User: The target is a putative Ty1-copia subclass retrotransposon protein from Paspalum notatum var. saurae.

Target sequence: MSYGIHYSGHPAVLEGYSDANWISDDELYATSGYVFMLGGGAVSWRSCKQTILTRSTMEAELAALDTAYVKADWLRELLMDLPVVEKPIPAILMNCDNQTAIAKVNSDKENAKSSRHVRRRVKSVRKMRHSGVISVTYIQTEKNLADPFTKGLSRNVIDIASKEMGLRPI

Starting minibinder: QRRYRHLPVEGDPETLAQLRILLQIASDDPDQAERARRQLRRLAKSPNATSREYFTNRDGDTFEFEIRRDDNGRASMNITKIDEQ

Expert: Every structure and binding effect described here is computed, not measured.

User: Is the binder with E10A, Q18L and I79L a weaker or stronger partner for the target?

Expert: Neither, by prediction, so the starting design remains the baseline. Binder positions 10 and 79 make no steady contact before or after, and position 18 loses only a glancing touch on target L167. The pose shifts, but these side chains seem to contribute little.

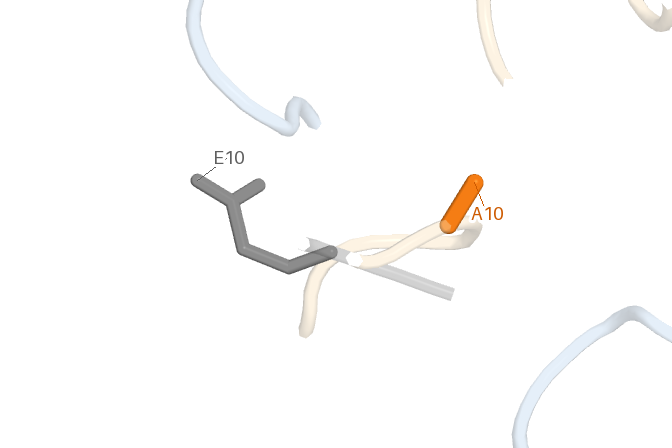
E10A, with the old binder overlaid on the new pose and no target residue near enough to draw; close-ups show old side chains in gray, new ones in orange and target residues in blue. Throughout, dashed lines are the polar contacts of just the one model drawn; some don't hold up in repeat predictions, and the text doesn't count them.

User: How do E14Q, L16F and R20S rate: better, worse or equivalent?

Expert: Far worse in the prediction, with no reliable pose. In the baseline's first helix, L16 rests against target L38 and G39, while R20 hydrogen-bonds to their backbone and lies along L38, G41 and V43. E14 has no steady contact. Serine may be too short, or phenylalanine too bulky, but the effects cannot be separated.

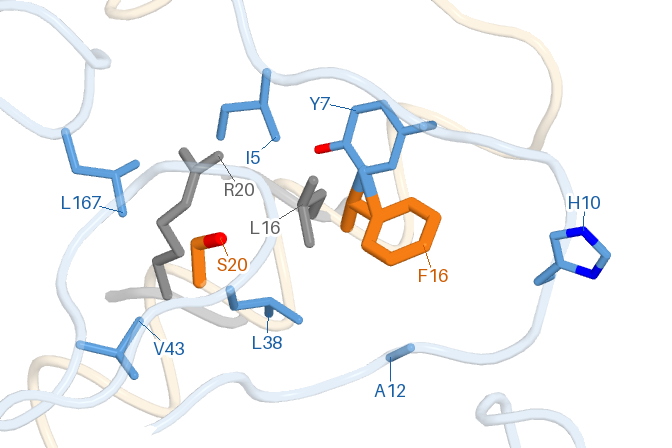
R20S and L16F near target A12, L38 and V43.

User: Are L22A, A33G and R69E a gain, a loss or neutral for binding?

Expert: A large predicted loss, again without a trustworthy pose. Binder L22 had leaned on target L82 and A33 on W74, while R69 only grazed P83. Trimming two hydrophobic contacts could be costly, and glycine may also loosen the binder's second helix.

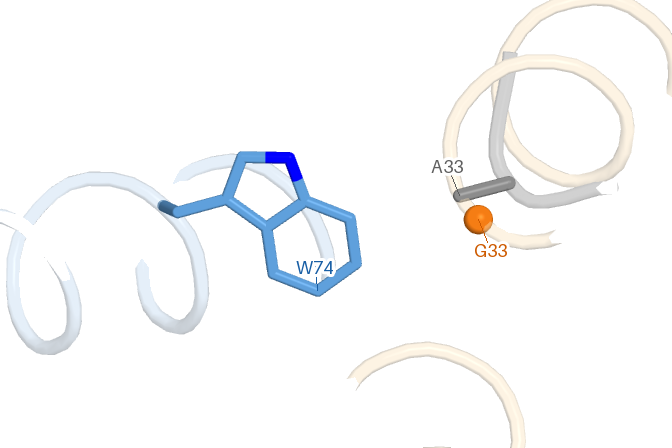
A33G beside target W74.

User: Were the binder to carry P13A, L22F and S27H, how would it fare?

Expert: Likely on par with the baseline. In the first helix, A13 meets target Y7, F22 reaches L78 as well as L82, and H27 hydrogen-bonds to S44 and W45, which serine hardly touched. However, the pose shifts and contacts with target G41, L82 and V84 lapse elsewhere, perhaps cancelling the gains.

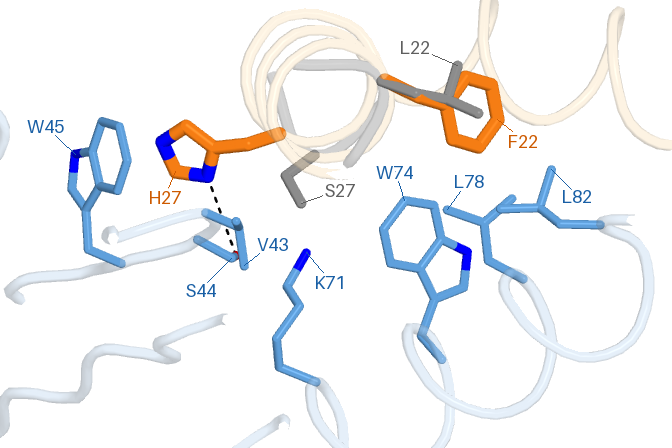
S27H and L22F near target S44, W45, L78 and L82.

User: Does A33V make a weaker or stronger partner?

Expert: Apparently neither, as modelled. The valine leaves target W74 and just brushes L78. In the shifted pose, binder P30 takes over against W74, which may compensate.

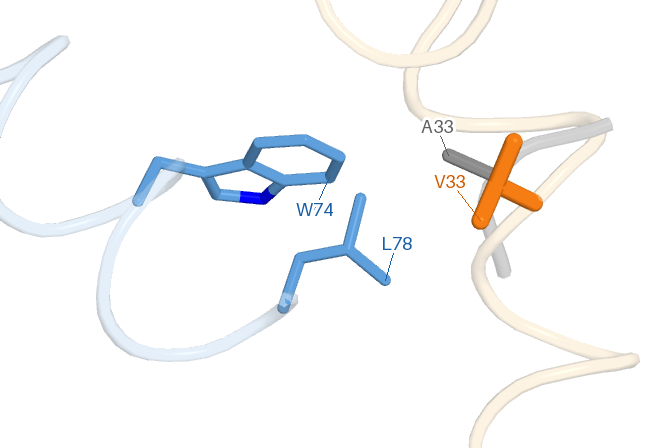
A33V with target W74 and L78.

User: Evaluate A75V: better, worse or equivalent?

Expert: Equivalent, by computation. On the binder's third strand, alanine contacts target P83 and V84, whereas valine keeps only P83. The pose moves and binder P8 gains a backbone hydrogen bond to target E86, without net benefit.

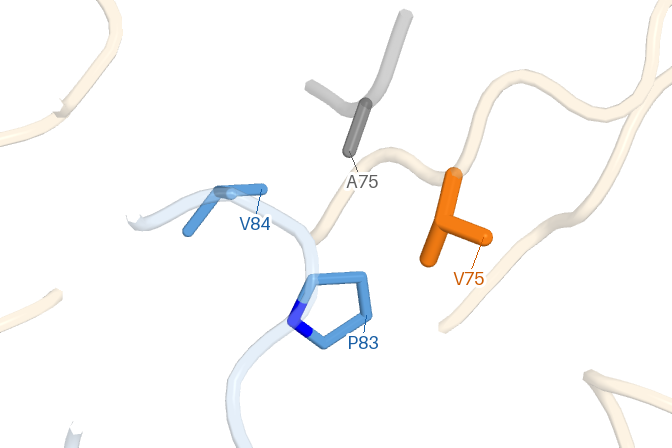
A75V with target P83 and V84.

User: Would you label A26L a gain, a loss or neutral?

Expert: A large predicted gain, and this variant becomes the baseline. Late in the first helix, alanine sat against target W74; leucine settles on L78 as the pose shifts. The longer nonpolar side chain plausibly fills the space beside this hydrophobic target helix better. As the only replacement, it earns the credit.

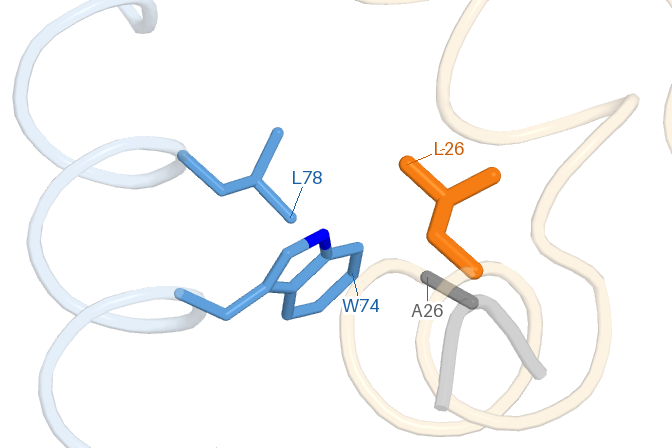
A26L with target W74 and L78.

User: How would R3P, H6R and P8K fare against that baseline?

Expert: Likely better, and all three are carried forward. None of these positions in the binder's N-terminal loop has a steady contact in the A26L design. Now R6 rests on target P11, and K8 lies against E86 with a backbone-to-backbone hydrogen bond, while P3 stays free. With the pose shifted, binder L7 also reaches target I89, and E10 pairs its backbone with V84.

Replacing proline frees a backbone NH, which may help the loop lie along the target, though no replacement is isolated.

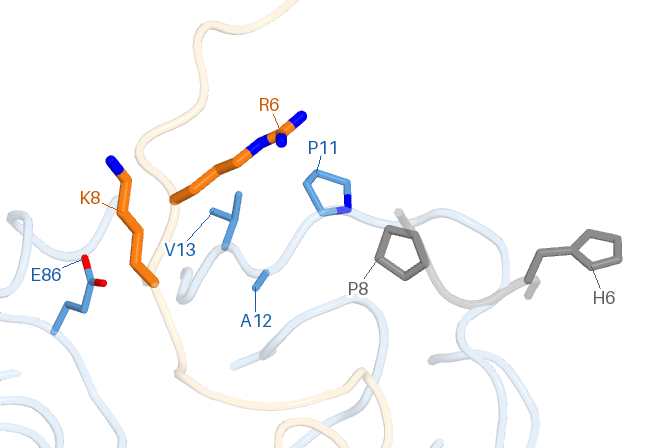
P8K and H6R near target P11 and E86, with the old binder overlaid on the new pose.

User: Is the Y4M, R20M and A33K variant weaker or stronger?

Expert: Much weaker, the prediction suggests, and no dependable pose emerges. Binder Y4 only skimmed target V13, but R20 bonded to the backbone of L38 and G39, and A33 sat against W74. Methionine cannot reproduce those bonds, and lysine puts bulk and charge in a small contact site. This variant alone cannot show which matters.

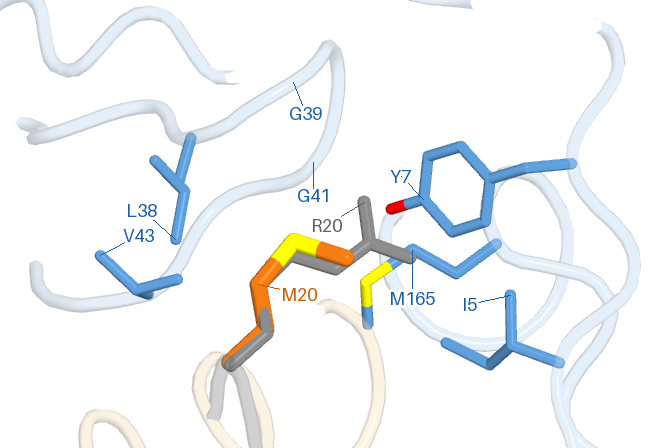
R20M near target L38, G39, G41 and V43.

User: Do I21F, Q24P and L26M make the binder better, worse or equivalent?

Expert: Equivalent in the model, so the baseline stands. Binder position 21 loses its contact with target Y3. P24 gives up glutamine's hydrogen bond to the A42 backbone but still touches V43 and W45, and M26 holds L78 as leucine did. Keeping the nonpolar contacts at 24 and 26 may be enough, although proline generally strains a helix.

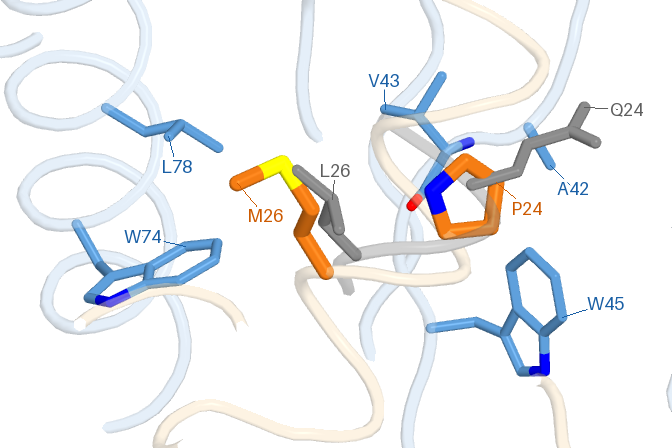
Q24P and L26M near target V43, W45 and L78.

User: Is R20K a gain, a loss or neutral?

Expert: Predicted neutral. Lysine keeps the hydrogen bond to the backbone of target G39 and still lies across L38 and V43. It drops the bond to L38 and the contact with G41, so another long side chain seems adequate.

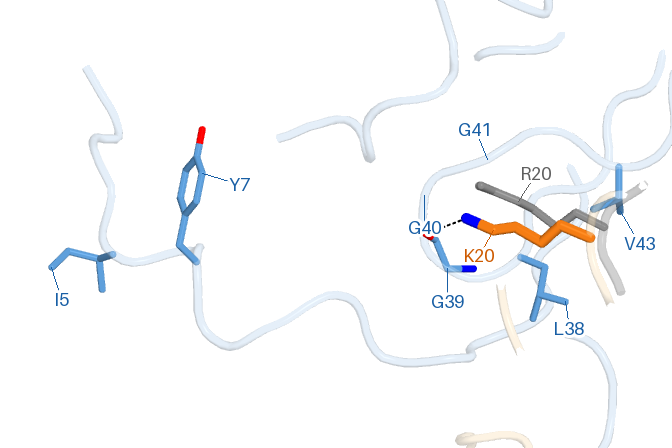
R20K near target L38, G39 and V43.

User: With E10N, R20M and R69K, how would the binder compare?

Expert: Likely level with the baseline. Binder N10 preserves the backbone bond to target V84 and removes a negative charge near E86, while position 69 loses its faint touch on P83. M20 forms no hydrogen bonds yet still covers L38, G41 and V43.

Packing may therefore matter more than charge at 20. The earlier collapse involving R20M now points toward A33K, Y4M or the combination.

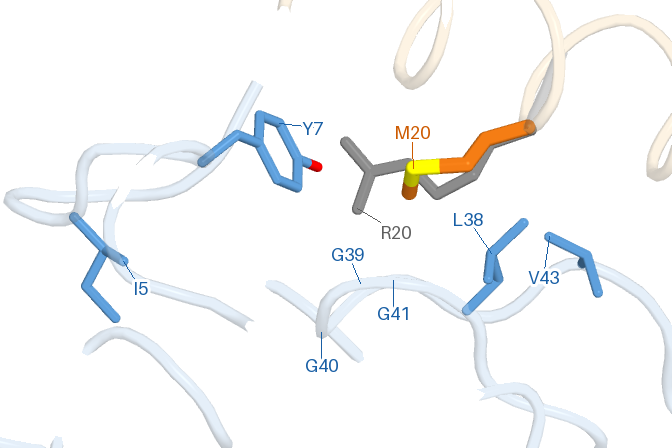
R20M near target L38, G41 and V43.

User: Do R5L, L19I and N78R give a weaker or stronger partner?

Expert: Stronger, according to the prediction, and this is the new baseline. In the binder's loop, R5 scarcely reached target V13 and P90, whereas leucine nestles against V13 and L93, a natural match for nonpolar surface. In the first helix, I19 trades target L38 and L79 for L82, while L23 adds L75 and L26 adds W74. Binder position 78 has no steady contact either way. Better hydrophobic fit is a plausible cause, but no single replacement can claim it.

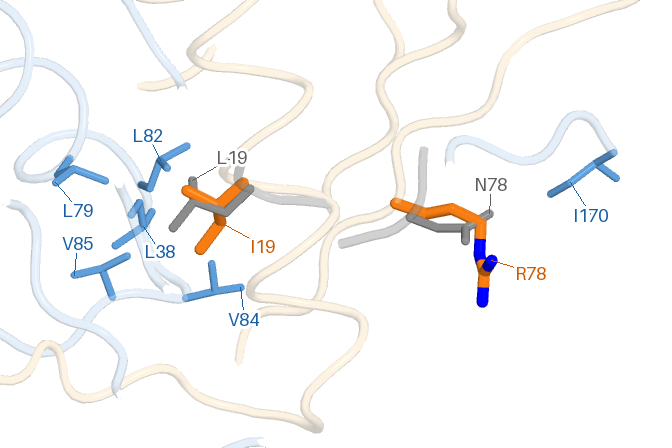
L19I and N78R, with target L38, L79 and L82 among the residues drawn.

User: How does Q24R rate: better, worse or equivalent?

Expert: Worse, as computed, so it is not kept. Arginine retains the hydrogen bond to the backbone of target A42 and touches A42 and V43, but loses W45. Both glutamine and proline reached that tryptophan, suggesting that this contact matters more than the bond.

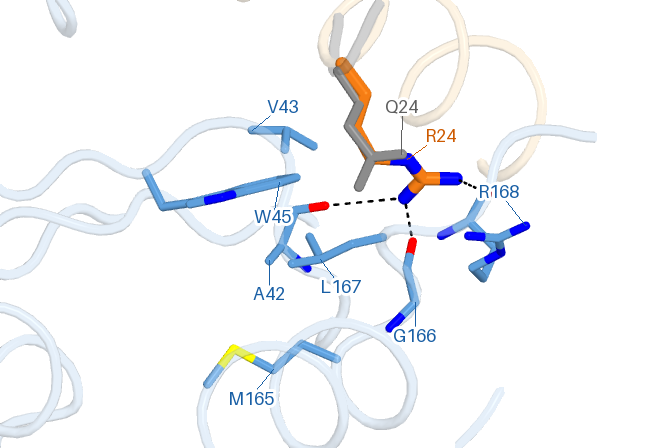
Q24R near target A42, V43 and W45.

User: Gain, loss or neutral for E10G, D28Q and D31E?

Expert: Neutral in the prediction. Binder G10 no longer rests against target V84 but keeps the backbone bond, which needs no side chain. Q28 picks up only a light touch on target W45, and position 31 stays out of steady contact.

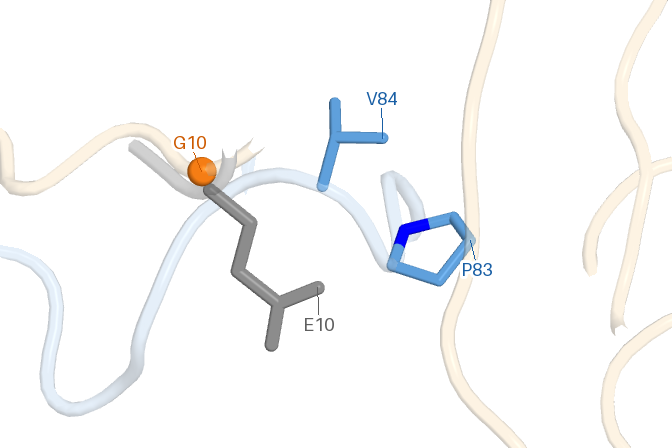
E10G near target P83 and V84.

User: Were the binder to carry R20K, D28Q and R74N, how would it do?

Expert: Likely worse than the baseline. Binder K20 again loses the bond to target L38 and the G41 contact, Q28 grazes W45, and L7 slips off P90. Position 74 has no steady contact before or after. R20K and D28Q each appeared in neutral variants, so the contacts do not clearly explain this decline.

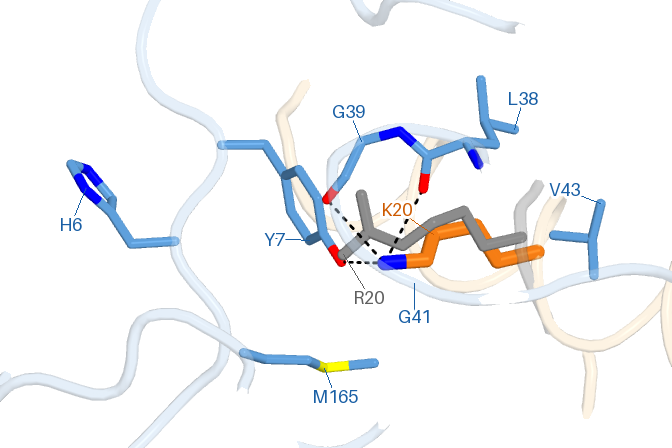
R20K near target L38, G39, G41 and V43.

User: Which design comes out best, and what does this target want?

Expert: The best carries R3P, R5L, H6R, P8K, L19I, A26L and N78R. It is predicted to bind far better than the start, with a confidently modelled interface.

Final sequence: QRPYLRLKVEGDPETLAQIRILLQILSDDPDQAERARRQLRRLAKSPNATSREYFTNRDGDTFEFEIRRDDNGRASMRITKIDEQ

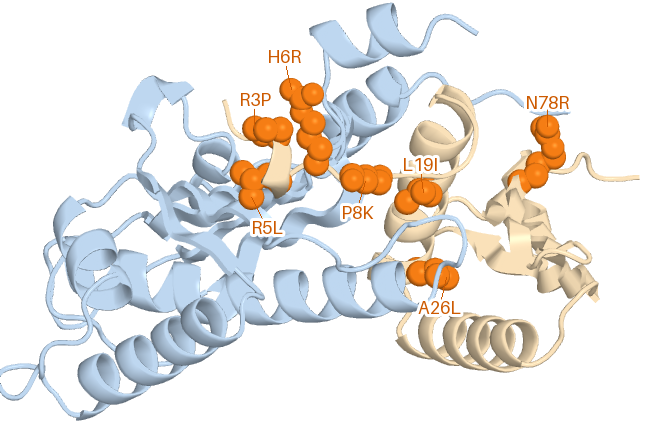
The whole final complex, with the target pale blue, the binder pale orange and side chains that differ from the start as orange spheres.

The predictions favor a hydrophobic face on the binder's first helix, with L16, I19, L23 and L26 covering target L38, V43, W74, L75, L78 and L82. Leucine at 26 has the clearest support, and methionine also appears acceptable. Position 20 suits a long side chain across target L38 and V43, with arginine the safest choice, and glutamine at 24 keeps contact with W45.

The favored N-terminal loop offers nonpolar L5 and L7, plus backbone bonds from positions 7, 8 and 10 to target A12, E86 and V84. Binder R37 and R41 form salt bridges in the patch of target E77 and D81, and I67, A75 and M77 cover P83 and V84, though of these only position 75 was varied.

The predictions argue against arginine at 24. More tentatively, since these replacements came in groups, they discourage phenylalanine at 16, serine at 20, alanine at 22, and glycine or lysine at 33, where a small nonpolar side chain fits.